The surface covered by this nanobody lay across several helices of holo-[acyl-carrier-protein] synthase from Gammaproteobacteria, together with a short piece of strand and a glycine-rich loop. It mixed aromatic and aliphatic side chains with many arginines.

Target sequence: MIVSIGTDICSLSRIESAWRRFGDRFVERVLSAGERRAFYELAVANRAAYLCKRFAAKEALGKALGTGIGAGISWQHMEVRRRRGEAPEVVLSGEAKVRADAMGVERIHLSLSDEKDFALAFAVFESR

Starting nanobody: EVQLVESGGGLVQAGGSLRLSCVASGIIFDFGGQAWYRQPPGNERDWVATIARDRTMYADSVKGRFTVSRDNAKNTLYLQMNSLEPEDTATYYCWDSFENIWGQGTLVTVSS

Predicted complex (target, then binder):
Amino acid sequence: MIVSIGTDICSLSRIESAWRRFGDRFVERVLSAGERRAFYELAVANRAAYLCKRFAAKEALGKALGTGIGAGISWQHMEVRRRRGEAPEVVLSGEAKVRADAMGVERIHLSLSDEKDFALAFAVFESR
Amino acid sequence: EVQLVESGGGLVQAGGSLRLSCVASGIIFDFGGQAWYRQPPGNERDWVATIARDRTMYADSVKGRFTVSRDNAKNTLYLQMNSLEPEDTATYYCWDSFENIWGQGTLVTVSS
């Protein structure tokens, strides 16, 4: 049963502006430790797109949780993992996990898409 | 350095209205989301409302009575509170998601 959905569209230019203003603080605020390692291994030209997709994903997850980022939920409670040839995998921790469990969420589906100027994320929370 | 300053709190009779303001410095308001929280006397801080870009979300206890909005040109977040009840008595805080910072709060007291 679908219990919640969330979507977000993120502008690449907005992400680039935030990253330029805040530098590494922006990356550290939005990305988990695992995501930061992958991020810094990317060619510089690909880093903004990675940030944009991850930001869109985490905003979509926050909406699916019903609060957005807030109510004790942060970007650090969310990690998007991508294995070779597989759909993105979502791992929730902290208050995000607590809230998802209280909603009866057993599976999280995430789809990401991007174009030159935007990234889109779509999240589906599924119960039994 | 980044600061949030709330204002507009005060004493109001039940059924009345107040508008809270939160002025920010050094924050990109159109990037992350901002939220209002409240802490009733002797209780934990509770989430009230979130605004991110053009979307708003509300706690069930305030839906239909409170409206969050912002003016990006003035770096100001607002909370319009209507139909106030004594249970709305609390110190109200604004919060910025990107900086993970809080204002110092503004006290709202609703008398019966």
């Amino acid at each position: 049963m679908i219990v919640s959905i969330g979507t977000d569209i993120c502008s690449l230019s907005r992400i680039e502006s935030a990253w330029r203003r805040f530098g590494d603080r922006f990356v550290e605020r939005v990305l988990s430790a695992g995501e930061r390692r992958a991020f810094y291994e990317l060619a510089v030209a690909n880093r903004a797109a990675y940030l944009c997709k991850r930001f869109a994903a985490k905003e979509a997850l926050g909406k699916a949780l019903g609060t957005g980022i807030g109510a004790g939920i942060s970007w650090q409670h969310m990690e998007v993992r991508r294995r070779r040839g597989e759909a993105p995998e979502v791992v929730l921790s902290g208050e995000a996990k607590v809230r998802a469990d209280a909603m009866g969420v057993e599976r999280i589906h995430l789809s990401l898409s991007d174009e030159k100027d935007f990234a889109l994320a779509f999240a589906v929370f599924e119960s039994r | 350095e980044v600061q949030l300053v709330e204002s507009g709190g005060g004493l109001v009779q039940a059924g009345g209205s107040l508008r809270l303001s939160c002025v920010a410095s050094g924050i990109i308001f159109d990037f992350g989301g901002q939220a209002w929280y409240r802490q009733p006397p002797g209780n934990e801080r509770d989430w009230v409302a979130t605004i991110a870009r053009d979307r708003t979300m509300y706690a069930d206890s305030v839906k239909g009575r409170f409206t969050v909005s912002r003016d990006n040109a003035k770096n100001t977040l607002y909370l319009q509170m209507n139909s106030l009840e004594p249970e709305d008595t609390a110190t109200y805080y604004c919060w910025d998601s990107f900086e993970n910072i809080w204002g110092q709060g503004t006290l709202v007291t609703v008398s019966s």

Residues are numbered sequentially along each chain, not by an antibody scheme. All structures and binding outcomes were computed, and none was measured. Each trial made a substitution in the binder and was compared with the reference, the best design up to that point.

## Trial 1: F31N

Binder F31, in CDR1, packed against target I15, A18, F26 and F55. With asparagine there, predicted affinity fell. The variant could not be placed confidently on the target, probably because a small polar amide suited this hydrophobic patch poorly.

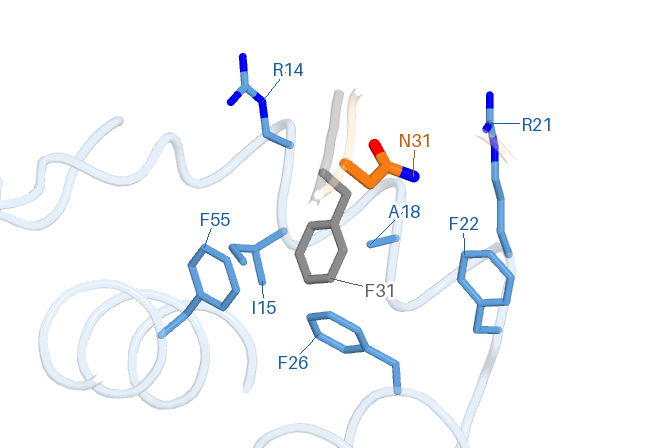
F31N laid onto the earlier pose near target I15, A18, F26 and F55, with the old side chain gray, the new one orange and target residues blue. Throughout, dashed lines are the polar contacts of just the one model drawn; the text goes by what most predictions agree on, which may be fewer bonds.

## Trial 2: D30Q

Binder D30, also in CDR1, hydrogen-bonded through its backbone to target R14. Glutamine reduced predicted binding and left the pose uncertain. A backbone bond does not explain this, though losing a negative charge near an arginine-rich surface may have mattered.

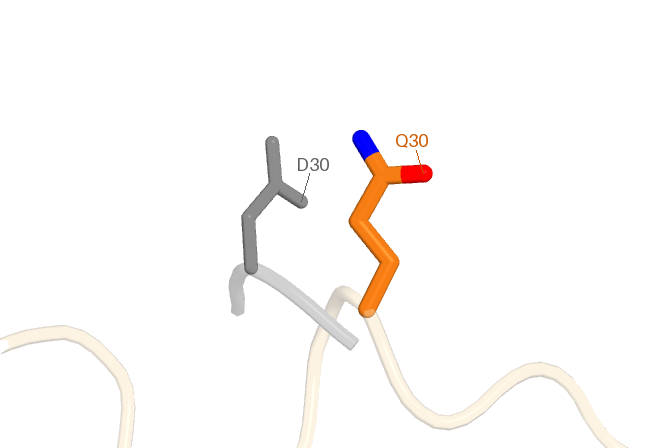
D30Q, with no target residue close enough to be drawn.

## Trial 3: R53N

In CDR2, binder R53 formed a salt bridge with target D8, hydrogen-bonded to the I9 backbone and packed on R14, while lying near the like charges of R14 and K63. The asparagine variant was inferior by the score. No reliable pose emerged; the short, neutral side chain presumably could not replace those bonds.

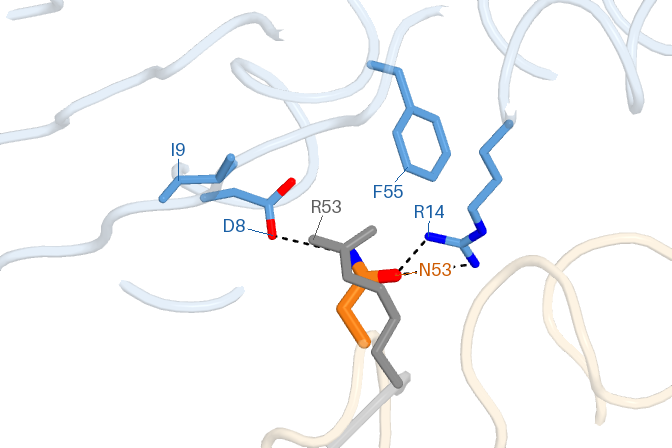
R53N beside target D8, I9 and R14.

## Trial 4: R55L

Binder R55, in CDR2, also paired with target D8 and packed on K63. Leucine left predicted binding essentially unchanged, and the reference stayed. It kept the K63 packing without the salt bridge, suggesting that this charge pair contributed little overall.

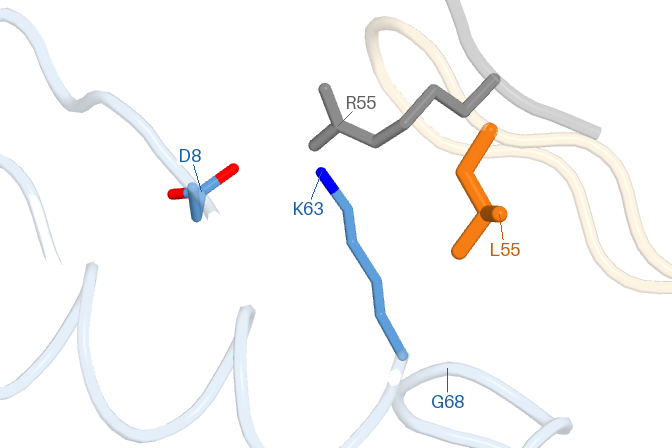
R55L with target D8, K63 and G68.

## Trial 5: R55Y

Tyrosine next replaced the same arginine, the partner of target D8 and K63. Predicted affinity rose sharply, and the variant became the reference.

Binder Y55 packed on target K63 and G68 and hydrogen-bonded to the I69 backbone. Binder D54 gained a salt bridge with K63, though it also neared the like charge of D8, and binder D30 lost its backbone bond to target R14. Since leucine had made little difference, the gain probably came from a flat ring and a hydroxyl reaching the loop.

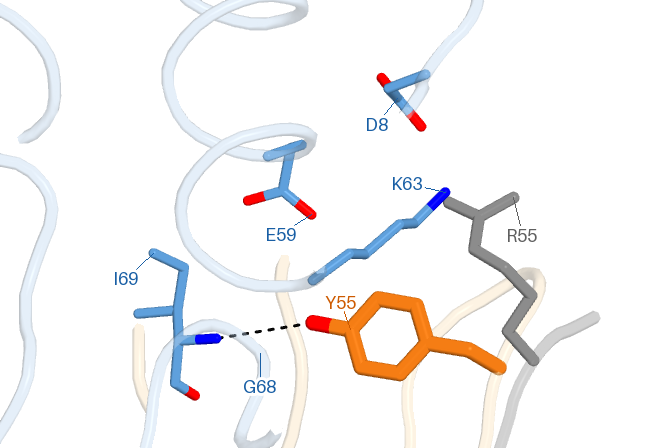
R55Y with target D8, K63, G68 and I69.

## Trial 6: F31L

In the new reference, binder F31 touched target A18, F26 and F55. Leucine improved predicted binding and was carried forward. It packed on target R14, I15 and F55, while binder F29 gained contacts with A18, F22 and F26. The smaller hydrophobic residue apparently made room for its neighbour's ring.

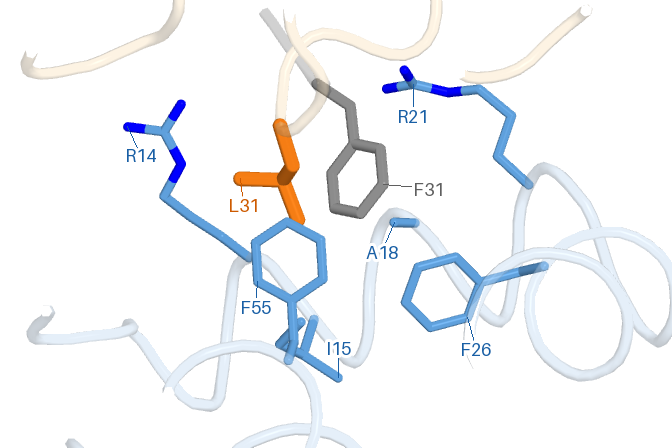
F31L among target R14, I15, A18, F26 and F55.

## Trial 7: F29L

Binder F29, in CDR1, now lay against target A18, F22, F26, F55 and W75. When it became leucine, the modelled interface deteriorated. L29 made no lasting contact, and binder L31 moved from target R14, I15 and F55 to A18 and F22. Leucine seemed too small to span this aromatic cluster.

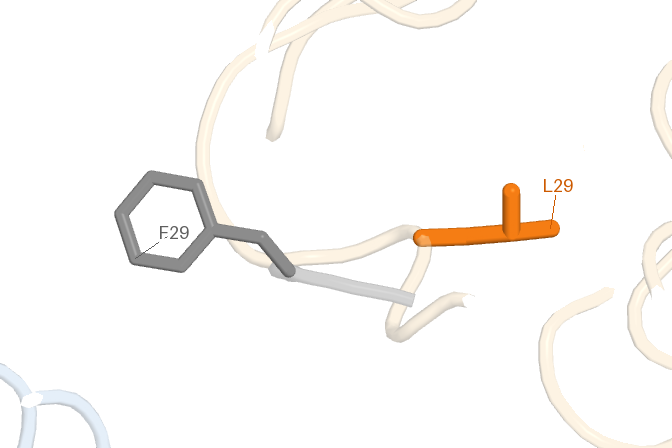
F29L, with the old binder laid onto the new pose and no target residue near enough to be drawn.

## Trial 8: S97L

Binder S97, in CDR3, made a backbone hydrogen bond to target R29 and packed on W75. Leucine lowered predicted affinity. It kept both contacts and added target I69, but binder Y37 lost its packing on target A71. The extra bulk may have nudged the framework off the loop.

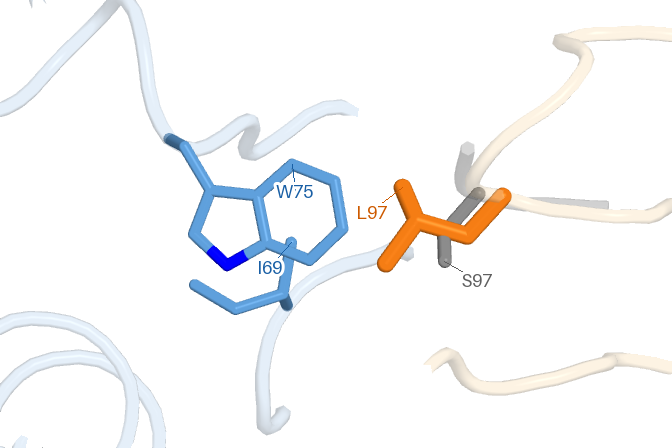
S97L beside target I69 and W75.

## Trial 9: L31K

Binder L31, which packed on target R14, I15 and F55, was changed to lysine. Predicted binding was greatly reduced, and the pose became uncertain. A positive charge was probably unwelcome in a hydrophobic site bordered by arginine.

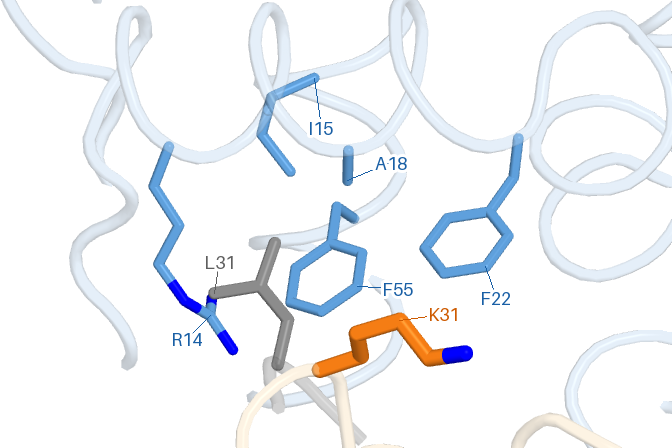
L31K near target R14, I15, A18 and F55.

## Trial 10: S97I

Isoleucine was tried in place of binder S97, the neighbour of target R29 and W75. This variant was inferior to the reference by the score. Like leucine, it reached target I69, but binder F29, Y37 and W47 lost their packing on target W75, A71 and T67, respectively. Again, added bulk seemed to cost contacts elsewhere.

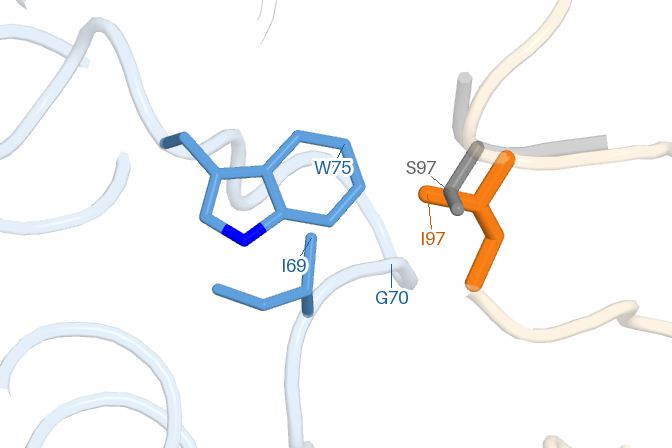
S97I with target I69, G70 and W75.

## Trial 11: M57F

Binder M57, in CDR2, rested on target K63, G66 and T67. With phenylalanine the modelled interface improved, making this the reference. The ring kept those contacts and added target G68. Glycines leave the backbone exposed, which likely offered a good bed for a flat side chain.

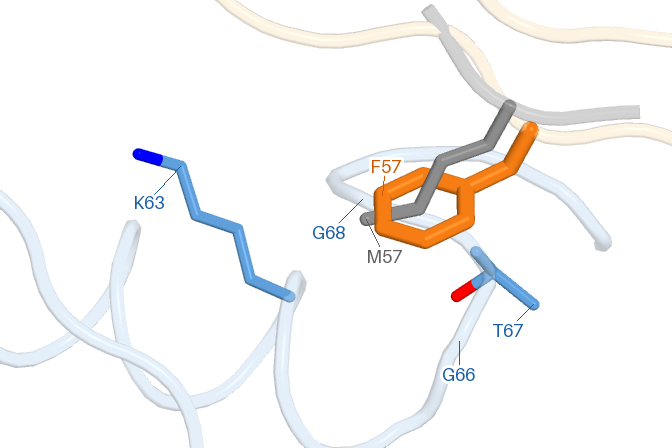
M57F against target K63, G66, T67 and G68.

## Trial 12: L31P

Proline replaced binder L31 at its site on target R14, I15 and F55. Predicted affinity fell steeply. P31 packed on target A18, F26 and F55, while binder F29 lost A18, F22 and F26. A new hydrogen bond from binder Y55 to target E59 did not compensate. Proline's constrained backbone may have reshaped CDR1.

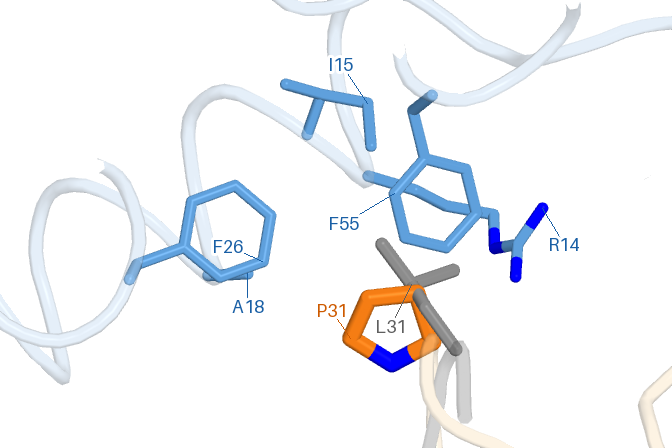
L31P among target R14, I15, A18, F26 and F55.

## Trial 13: F98W

Binder F98, in CDR3, packed on target F22, R25, F26 and R29, with a backbone hydrogen bond to R29. Tryptophan reduced predicted binding. It retained all of this and reached target W75, but binder F29 lost target F55 and W75. The two binder rings probably competed for space.

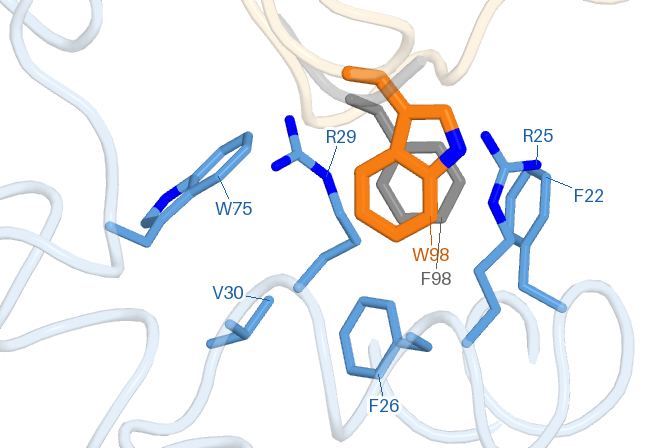
F98W with target F22, R25, F26, R29 and W75.

## Trial 14: F57Y

Binder F57, lying on target K63, G66, T67 and G68, gained a hydroxyl as tyrosine. The modelled interface deteriorated. The ring's partners stayed the same, while binder R53 neared the like charge of target K63 and binder L31 lost target I15. These shifts do not clearly explain the result, though the hydroxyl found no hydrogen-bond partner on the target.

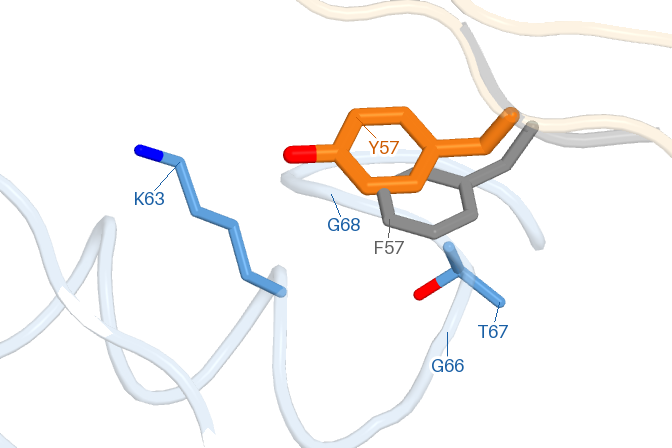
F57Y against target K63, G66, T67 and G68.

## Trial 15: G32N

Binder G32, in CDR1, only grazed target W75. The asparagine variant was far inferior by the score. N32 held no stable contact, and binder F29 came away from target A18, F22 and F26. Glycine may have allowed a loop shape that a side chain disturbed.

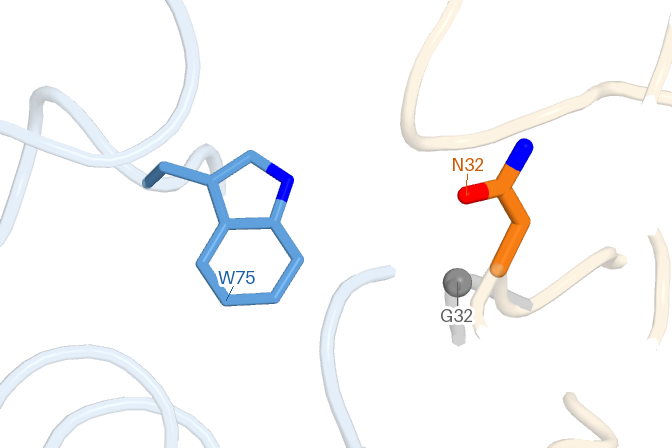
G32N beside target W75.

## Trial 16: S97G

Glycine removed the side chain of binder S97, which had packed on target W75 while its backbone bonded to R29. Predicted affinity fell. G97 scarcely reached W75 and lacked the hydrogen bond, and binder L31 lost target I15. With larger residues also disfavored, serine appeared to offer a suitable size without glycine's flexibility.

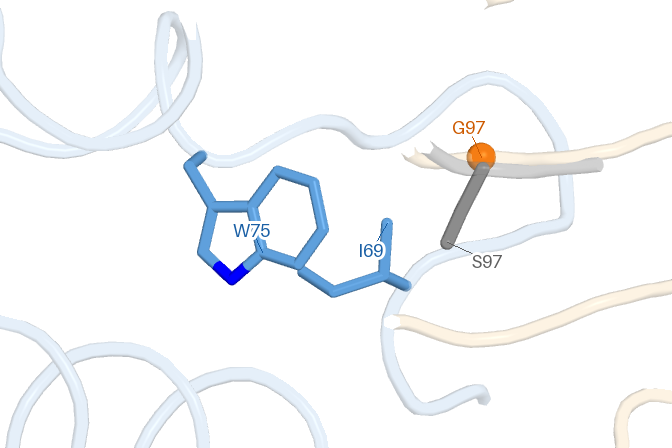
S97G near target I69 and W75.

## Trial 17: L31K

Lysine again replaced binder L31 on target R14, I15 and F55, this time in the reference carrying F57. Predicted binding was sharply reduced, once more without a dependable pose. The phenylalanine in CDR2 evidently could not offset a charge at this site.

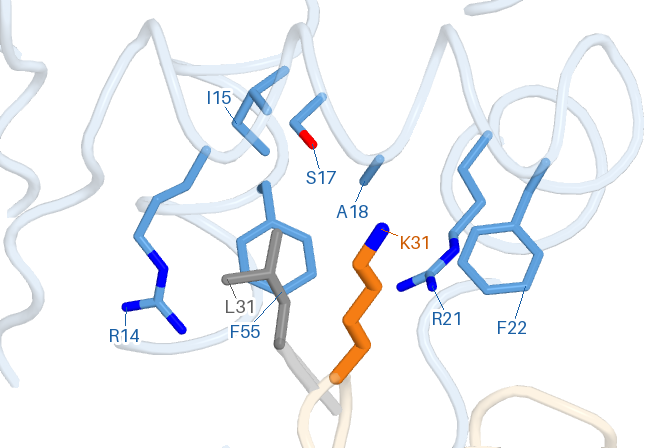
L31K laid onto the earlier pose, near target R14, I15, A18 and F55.

## Trial 18: F29G

Binder F29, packed among target A18, F22, F26, F55 and W75, was cut back to glycine. The modelled interface deteriorated. G29 only brushed target F22, and although binder L31 picked up target F26, it seemingly could not stand in for the missing ring.

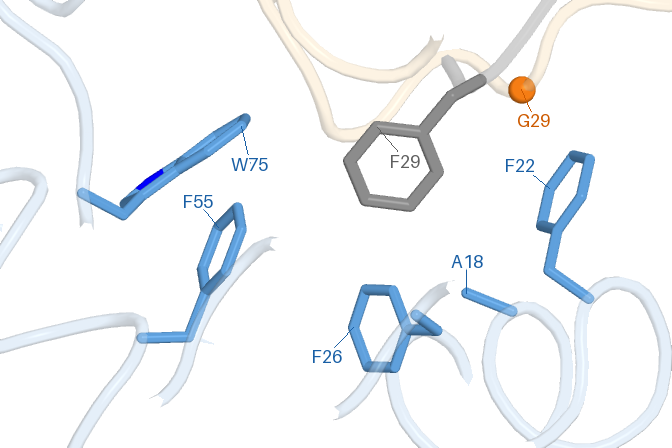
F29G with target A18, F22, F26, F55 and W75.

## The final design

The best design overall came from trial 11 and carried F31L+R55Y+M57F. Its predicted affinity was far above that of the start, and its interface was modelled with confidence.

Final nanobody: EVQLVESGGGLVQAGGSLRLSCVASGIIFDLGGQAWYRQPPGNERDWVATIARDYTFYADSVKGRFTVSRDNAKNTLYLQMNSLEPEDTATYYCWDSFENIWGQGTLVTVSS

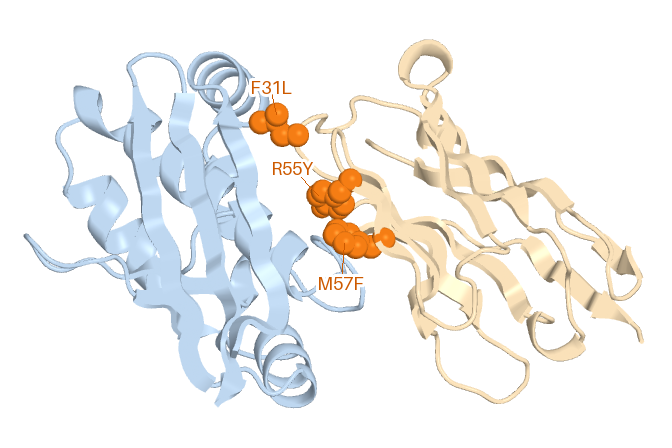
The final complex, with the target pale blue, the binder pale orange and the side chains of F31L+R55Y+M57F as orange spheres.

## What the target wants

On the target's helical patch, the predictions favored phenylalanines at binder positions 29 and 98, both meeting target F22 and F26, and leucine at 31 against target I15 and F55. Glycine at 32 and serine at 97 seemed to preserve that arrangement.

Along target K63 and the glycine-rich loop, they favored flat rings: tyrosine at binder 55, bonded to the target I69 backbone, and phenylalanine at 57. Binder Y37, W47, T50 and W95 also held this loop, but were never varied. Binder D30, D54 and E99 formed salt bridges with target R14, K63 and R25, respectively. Binder R53 was preferred to asparagine, although its early bonds were absent from the final model.

The predictions disfavored asparagine, lysine or proline at binder 31, smaller residues at 29, glutamine at 30, asparagine at 32, a hydroxyl on the ring at 57, glycine at 97, and extra bulk at 97 or 98, where each added contact came with a loss elsewhere.